# Mutating an antibody Fv against Holo

The target is Holo, from an unclassified Streptomyces.

Target sequence: MSRPVTQVKEWILRRHPDRSDIPADLDLIENRLIDSLAFAEFLFLLEELSGRSIDRDNLQVDDFRTLTSIEEKFLGVVAR

Starting Fv: VH: EVQLQESGPSLVKPSQTLSLTCSVTGDSITSDDWSWIRKFPGNKLEYMGYIDKSGSASYHPSLKSRISITRDTSKNQYYLQLNSVTTEDTATYYCASLGSGVWGAGTTVTVSS VL: DIVLTQSPATLSVTPGDSVSLSCRASQSVIFFLHWYQQKSHESPRLLIKYTNTLQSGIPSRFSGSGSGTDFTLSINSVETEDFGMYFCQQDNSFPTTFGGGTKLEIK

Modelled complex:
Amino acid sequence: MSRPVTQVKEWILRRHPDRSDIPADLDLIENRLIDSLAFAEFLFLLEELSGRSIDRDNLQVDDFRTLTSIEEKFLGVVAR
Amino acid sequence: EVQLQESGPSLVKPSQTLSLTCSVTGDSITSDDWSWIRKFPGNKLEYMGYIDKSGSASYHPSLKSRISITRDTSKNQYYLQLNSVTTEDTATYYCASLGSGVWGAGTTVTVSS
Amino acid sequence: DIVLTQSPATLSVTPGDSVSLSCRASQSVIFFLHWYQQKSHESPRLLIKYTNTLQSGIPSRFSGSGSGTDFTLSINSVETEDFGMYFCQQDNSFPTTFGGGTKLEIK
């Protein structure tokens, strides 16, 4: 079973067959790897992986810029 | 650096077809989605449609019956055809990559008898 | 179609003033709201993407804020080169739509 952030990376890569990998600090928004067309489905994925509901009324673009930011904000990084 | 340049007639008669070309340099036409937008007298902008990376086009519903957007990958160009024009189609026409925020210089087309 | 309503239609200011331009959407666009400047006889220039992301080469006196349906472009200390038209654009829903624009002009 891969980490939740690895599942996020794989979900994005399936929609971008011209790309083989996504560095953790690559800006996903500026590189158009997440766009408005896929955004609702992407939020559903994050809710499934985290087991938590995401407040759609307070979404900030900076939370979605990198795999690192997505992991920290939505996937509950547990570093112990 | 991506650059776009529109070309085509500046005057078209009513009921004819307006045909414009966008020449793209600095990127492959198959690497992005490419749009046509027009600006009417009075500074109102209207999105017309786009052609995606696969070559499939999508159009604004109000234009769907008379618009066609196509491309030629060997020339790195994409095209606008707007059928059955009227004086209300007088505008400055832009080609653009909205994803990158890059627009052509625009070409003014007047529809007049 | 999502309607973007910009206000005011015209804003007359003296260089050095700070201003705010409003864009309101008829339904939520989340943060998929962008700002352009268009000066006379020029193509549109992208200033801000995704509500608040300042584009390369754009002066830091420009900033954006908002979410959902209510968005603001702010210009701190307007300079003479800032006069022109400002448009908001959404691409949350097809078709992409533009606001009616705000004309920023010298008093």
């Amino acid at each position: 079973m891969s980490r939740p952030v690895t599942q996020v990376k794989e979900w994005i890569l399936r929609r971008h067959p011209d790309r083989s990998d996504i560095p953790a600090d690559l800006d996903l928004i500026e590189n158009r790897l997440i766009d408005s067309l896929a955004f609702a489905e992407f939020l559903f994925l994050l809710e499934e992986l985290s087991g938590r509901s995401i407040d759609r009324d307070n979404l900030q673009v900076d939370d979605f810029r990198t795999l690192t930011s997505i992991e920290e904000k939505f996937l509950g990084v547990v570093a112990r | 650096e991506v650059q776009l340049q529109e070309s085509g007639p500046s005057l078209v008669k009513p009921s004819q077809t307006l045909s414009l070309t966008c020449s793209v340099t600095g990127d492959s036409i198959t690497s992005d989605d490419w749009s046509w937008i027009r600006k009417f007298p009075g500074n109102k902008l209207e999105y017309m449609g786009y052609i995606d990376k696969s070559g499939s086009a999508s159009y604004h519903p109000s234009l769907k019956s008379r618009i066609s957007i196509t491309r030629d990958t060997s020339k790195n160009q994409y095209y606008l055809q707007l059928n059955s024009v009227t004086t209300e189609d007088t505008a400055t026409y832009y080609c653009a990559s909205l994803g990158s925020g890059v627009w052509g210089a625009g070409t003014t087309v007047t529809v007049s008898s | 179609d999502i309607v973007l309503t910009q206000s005011p239609a015209t804003l007359s200011v003296t260089p050095g003033d700070s201003v705010s331009l409003s864009c309101r959407a008829s339904q939520s666009v989340i943060f998929f709201l962008h700002w352009y400047q268009q000066k006379s006889h020029e193509s549109p220039r992208l200033l801000i993407k995704y509500t608040n992301t300042l584009q390369s080469g754009i002066p830091s006196r420009f900033s954006g804020s908002g979410s959902g349906t209510d968005f603001t472009l702010s210009i701190n200390s307007v300079e003479t080169e800032d006069f022109g038209m400002y448009f908001c654009q959404q691409d949350n829903s097809f078709p992409t739509t533009f606001g009616g624009g705000t004309k920023l002009e010298i008093k």

All structures and binding outcomes here are computed predictions, and none has been measured.

## L:F31D

The first candidate puts aspartate in place of L:Phe31, which rests against the target's Phe39, Gln60, Val61 and Phe64. (H: and L: mark the binder's heavy and light chains, each numbered sequentially; target residues have no prefix.) In the prediction, the variant seems to bind far less strongly than the starting design, which remains the incumbent. No reliable pose emerges, probably because a charge suits this largely hydrophobic patch poorly.

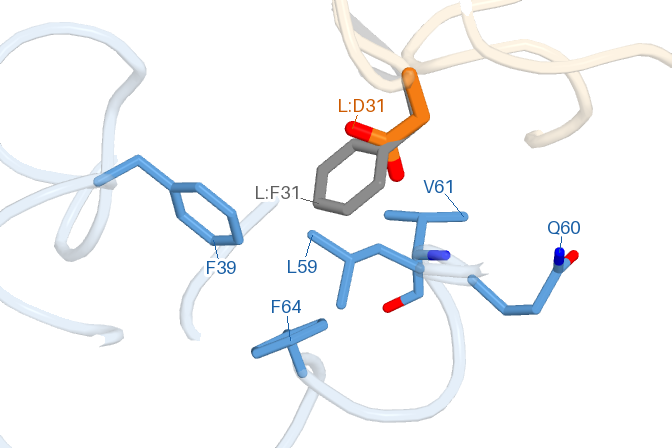
L:F31D laid onto the earlier pose, with the old side chain gray, the new one orange, and target residues Phe39, Leu59, Gln60, Val61 and Phe64 blue. The close-ups each come from a single predicted structure, whose polar contacts are dashed; the description keeps to bonds found in a majority of the models.

## L:F31M

Methionine replaces the same ring, which lies against Phe39, Gln60, Val61 and Phe64. The mutation is predicted to leave the Fv a far poorer binder than the incumbent. Its placement is again uncertain, suggesting that hydrophobicity alone is not enough here.

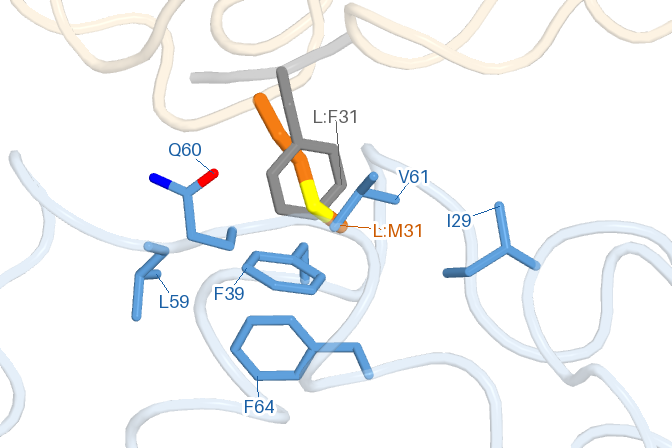
L:F31M among target residues Ile29, Phe39, Leu59, Gln60, Val61 and Phe64.

## L:T96V

L:Thr96, in CDR-L3, has no lasting contact with the target and becomes valine. As modelled, this candidate looks like neither a better nor a worse binder than the incumbent. The similarly sized valine does not engage the target either, and threonine stays.

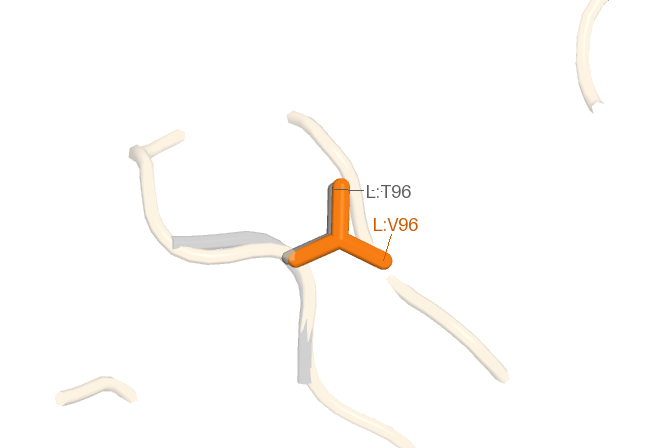
L:T96V, with no target residue near enough to draw.

## L:F32V

Valine replaces L:Phe32, a CDR-L1 residue touching Asp35, Ser36 and Phe39. The computed effect is a large loss of affinity. The complex cannot be placed with confidence, perhaps because a short, branched side chain cannot cover the surface that the ring does.

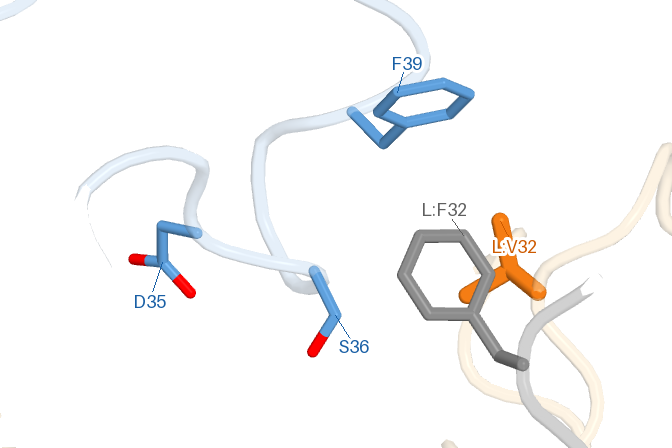
L:F32V beside target residues Asp35, Ser36 and Phe39.

## L:F32A

Alanine removes the ring with which L:Phe32 meets Asp35, Ser36 and Phe39. The variant is expected to bind less strongly than the incumbent. L:Ala32 keeps no consistent contact, which probably accounts for the loss, though the contacts do not explain why it is milder than with valine.

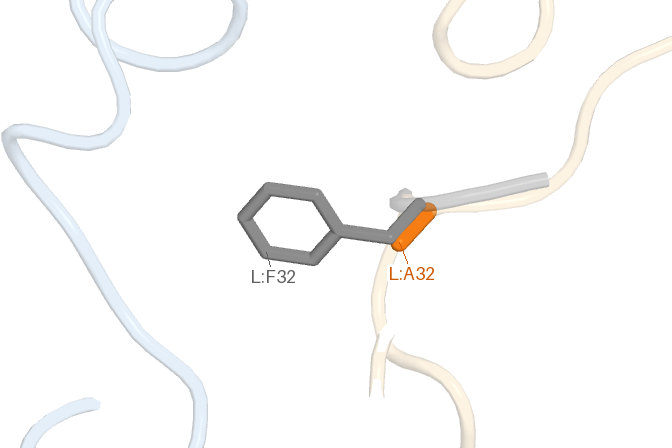
L:F32A, with the old binder laid onto the new pose and no target residue near enough to draw.

## H:D32E

H:Asp32, in CDR-H1, forms a salt bridge with the target's Arg32 and is lengthened to glutamate. Binding is predicted to be essentially unchanged, so aspartate is retained. H:Glu32 finds no stable partner, which hints that the bridge contributes little.

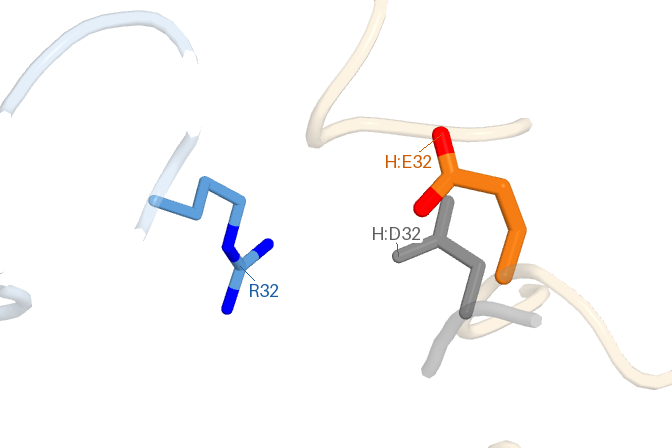
H:D32E beside the target's Arg32.

## L:I30L

L:Ile30, which lies against Phe39 and Leu59 from CDR-L1, becomes leucine. The modelled candidate looks about as good a binder as the incumbent and is not adopted. Leucine touches the same residues, so the two isomers appear interchangeable.

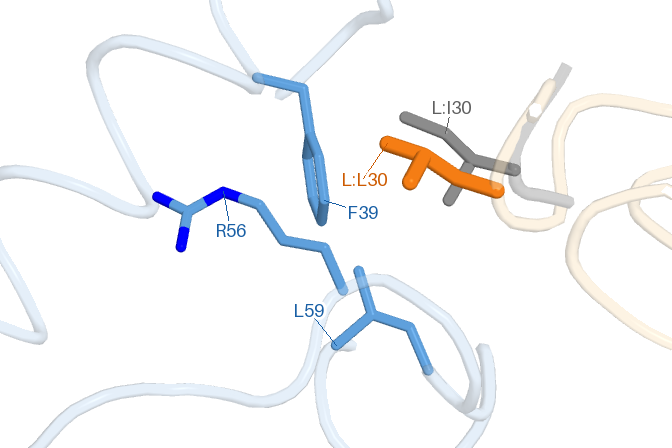
L:I30L with target residues Phe39, Arg56 and Leu59.

## L:F31W

Tryptophan enlarges the ring that L:Phe31 presents to Phe39, Gln60, Val61 and Phe64. This is computed to be an affinity-reducing mutation. L:Trp31 keeps those partners and also reaches Ile29, so the fit of the ring may matter more than its reach.

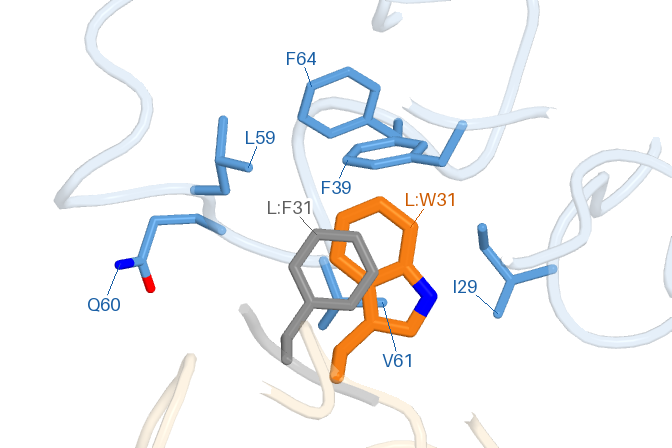
L:F31W among target residues Ile29, Phe39, Leu59, Gln60, Val61 and Phe64.

## L:I30Y

Tyrosine replaces L:Ile30, the neighbour of Phe39 and Leu59. In the prediction, the variant seems to bind more strongly than the incumbent, and it takes over that role. L:Tyr30 keeps both contacts and adds Leu43, plausibly covering more of the hydrophobic helix face. Elsewhere, L:Ser67 gains a hydrogen bond to the backbone of Asp57, while L:Phe32 loses touch with Asp35.

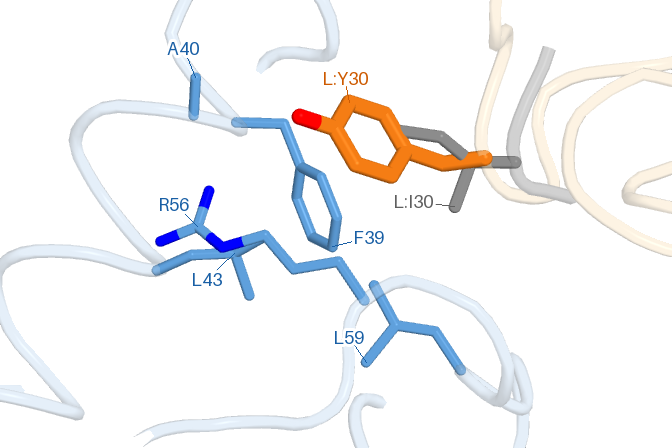
L:I30Y with target residues Phe39, Ala40, Leu43, Arg56 and Leu59.

## L:Y30F

Phenylalanine removes the hydroxyl from L:Tyr30, which touches Phe39, Leu43 and Leu59. The mutation is predicted to leave the Fv a poorer binder than the incumbent. The ring meets the same residues, so the hydroxyl appears useful, although the contacts do not show why.

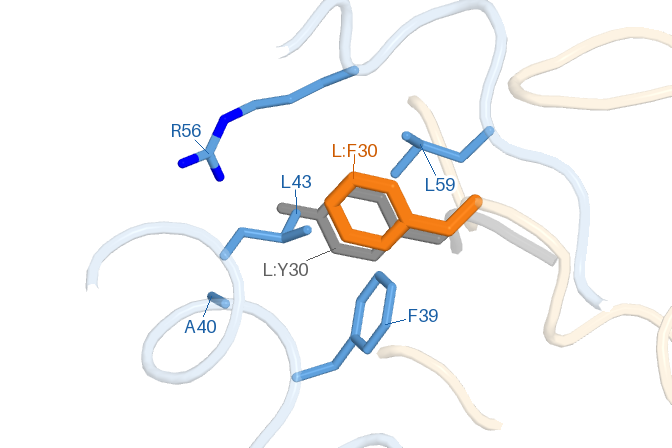
L:Y30F with target residues Phe39, Ala40, Leu43, Arg56 and Leu59.

## L:Y30W

Tryptophan takes the place of L:Tyr30 against Phe39, Leu43 and Leu59. As modelled, this candidate looks like a worse binder than the incumbent. L:Trp30 adds Ala40 and L:Phe32 regains Asp35, but L:Tyr50 parts from Val61 and L:Ser67 loses its hydrogen bond to Asp57. The bulkier ring may shift the binder at its neighbours' expense.

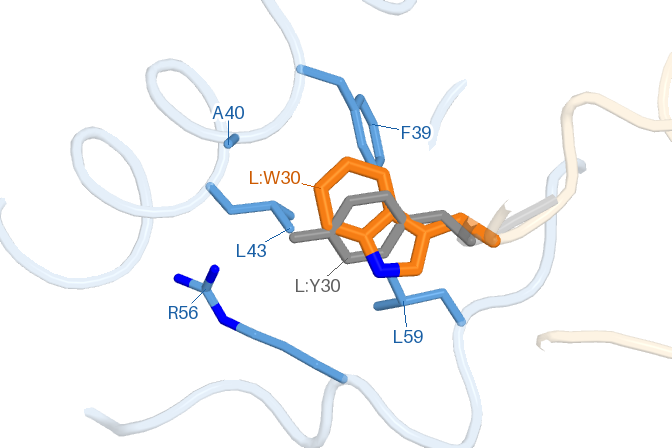
L:Y30W with target residues Phe39, Ala40, Leu43, Arg56 and Leu59.

## L:F32L

L:Phe32, now touching Ser36 and Phe39, becomes leucine. Computed affinity falls sharply relative to the incumbent. As with valine, no dependable pose is found, suggesting that an aliphatic side chain cannot stand in for the flat ring.

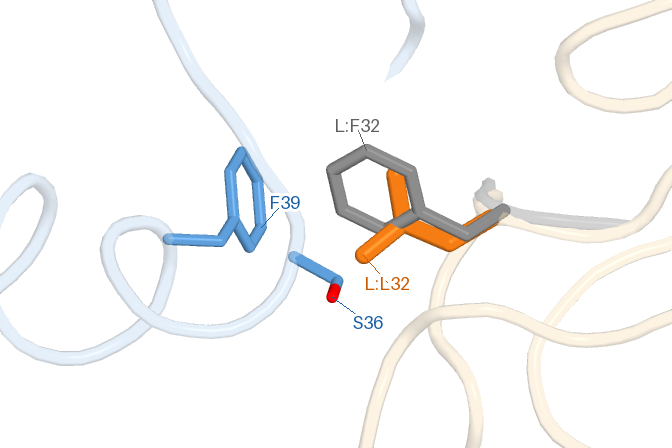
L:F32L beside target residues Ser36 and Phe39.

## L:F32Y

Tyrosine adds a hydroxyl to L:Phe32 where it meets Ser36 and Phe39. The variant is expected to bind far less strongly than the incumbent. L:Tyr32 keeps both contacts and hydrogen-bonds to the backbone of Ile34, but L:Phe31 loses Leu59 and Gln60, and L:Tyr50 loses Val61. Accommodating the hydroxyl may pull nearby packing out of place.

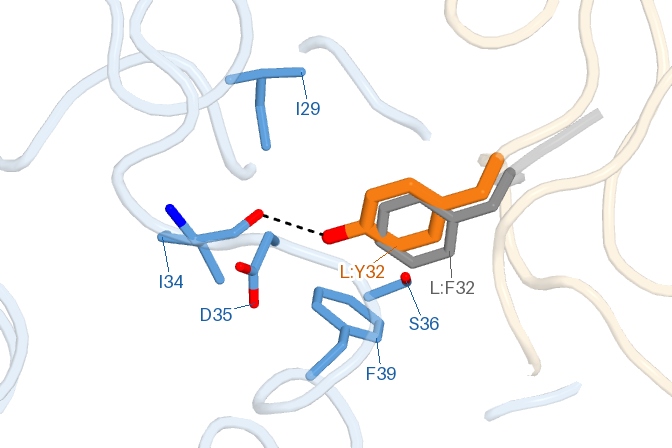
L:F32Y with target residues Ile29, Ile34, Asp35, Ser36 and Phe39.

## L:T51A

L:Thr51, in CDR-L2, makes no persistent target contact and is shortened to alanine. The mutation is predicted to make the Fv a better binder, and it joins L:I30Y in the incumbent. L:Ala51 also stays off the target, but the hydrogen bond from L:Ser67 moves from the backbone of Asp57 to that of Leu59. The benefit is probably indirect, perhaps a resettling of the adjacent loops.

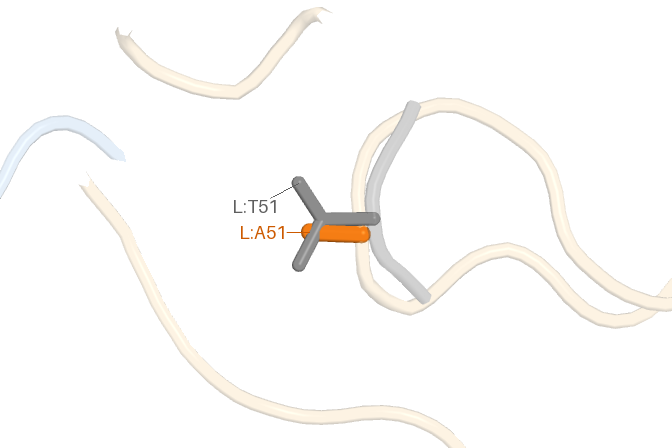
L:T51A, with no target residue near enough to draw.

## L:F31Y

Tyrosine replaces L:Phe31, which now contacts Ile29, Phe39, Leu59, Gln60, Val61 and Phe64. The modelled candidate looks like a far worse binder than the incumbent. L:Tyr31 loses Ile29 and Leu59, and its hydroxyl is probably costly to bury in this snug, nonpolar site.

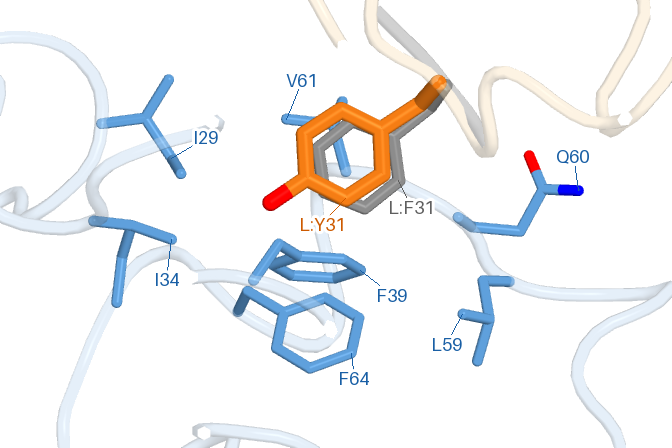
L:F31Y among target residues Ile29, Ile34, Phe39, Leu59, Gln60, Val61 and Phe64.

## L:F32W

Tryptophan replaces L:Phe32 against Ser36 and Phe39. This is computed to be an affinity-enhancing mutation, and it is carried forward. L:Trp32 keeps both contacts and recovers Asp35. The indole likely offers a broader flat surface without tyrosine's projecting hydroxyl.

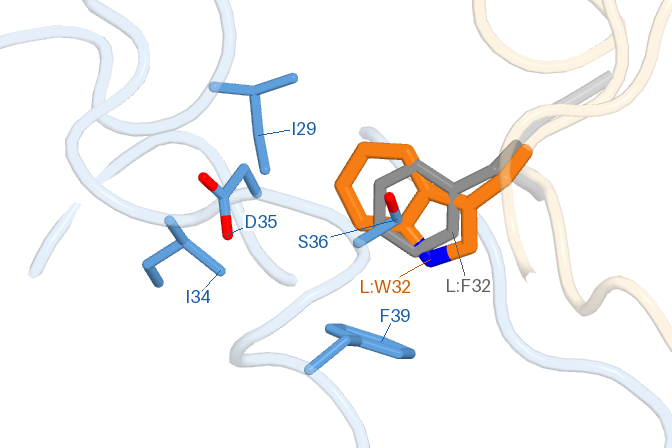
L:F32W with target residues Ile29, Ile34, Asp35, Ser36 and Phe39.

## L:I30Y+L:F32W+L:T51A

The best design overall carries these three mutations and is predicted, with a confidently modelled interface, to bind far more strongly than the starting Fv.

Final sequence: VH: EVQLQESGPSLVKPSQTLSLTCSVTGDSITSDDWSWIRKFPGNKLEYMGYIDKSGSASYHPSLKSRISITRDTSKNQYYLQLNSVTTEDTATYYCASLGSGVWGAGTTVTVSS VL: DIVLTQSPATLSVTPGDSVSLSCRASQSVYFWLHWYQQKSHESPRLLIKYANTLQSGIPSRFSGSGSGTDFTLSINSVETEDFGMYFCQQDNSFPTTFGGGTKLEIK

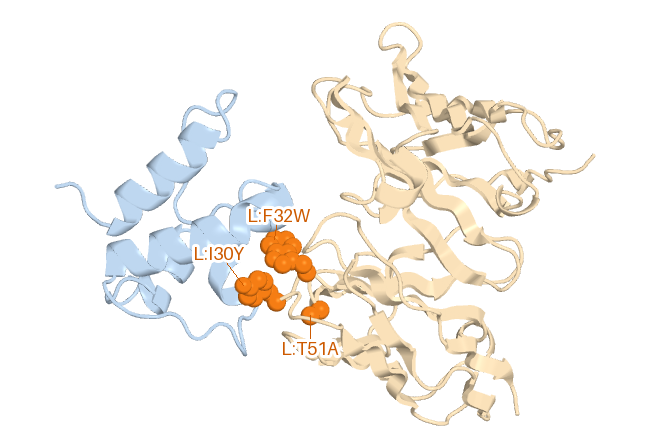
The whole final complex, with the target pale blue, the binder pale orange, and the side chains of L:I30Y+L:F32W+L:T51A as orange spheres.

The predictions favor three aromatic CDR-L1 residues gathered around the target's Phe39, each position with its own preferred ring. L:Tyr30 lies along Phe39, Leu43, Arg56 and Leu59. L:Phe31 occupies the patch formed by Phe39, Leu59, Gln60, Val61 and Phe64, where every replacement tried lowers predicted binding. L:Trp32 covers Asp35, Ser36 and Phe39. Away from direct contact, L:Ala51 is preferred to threonine.

Around this core, L:Tyr50 touches Ile29 and Val61, and the framework residue L:Ser67 now rests against Asn58. Hydrogen bonds join L:Thr53 to Arg65 and L:Asp91 to the backbone of Ser36. None of these positions is varied, so their importance is unknown, while the salt bridge from H:Asp32 to Arg32 appears dispensable.

The predictions argue against aspartate, methionine or a larger ring in place of L:Phe31, against aliphatic residues or tyrosine in place of L:Trp32, and against exchanging L:Tyr30 for phenylalanine or tryptophan. They also disfavor an extra contact or hydrogen bond that comes at the cost of the packing around L:Phe31 and L:Tyr50.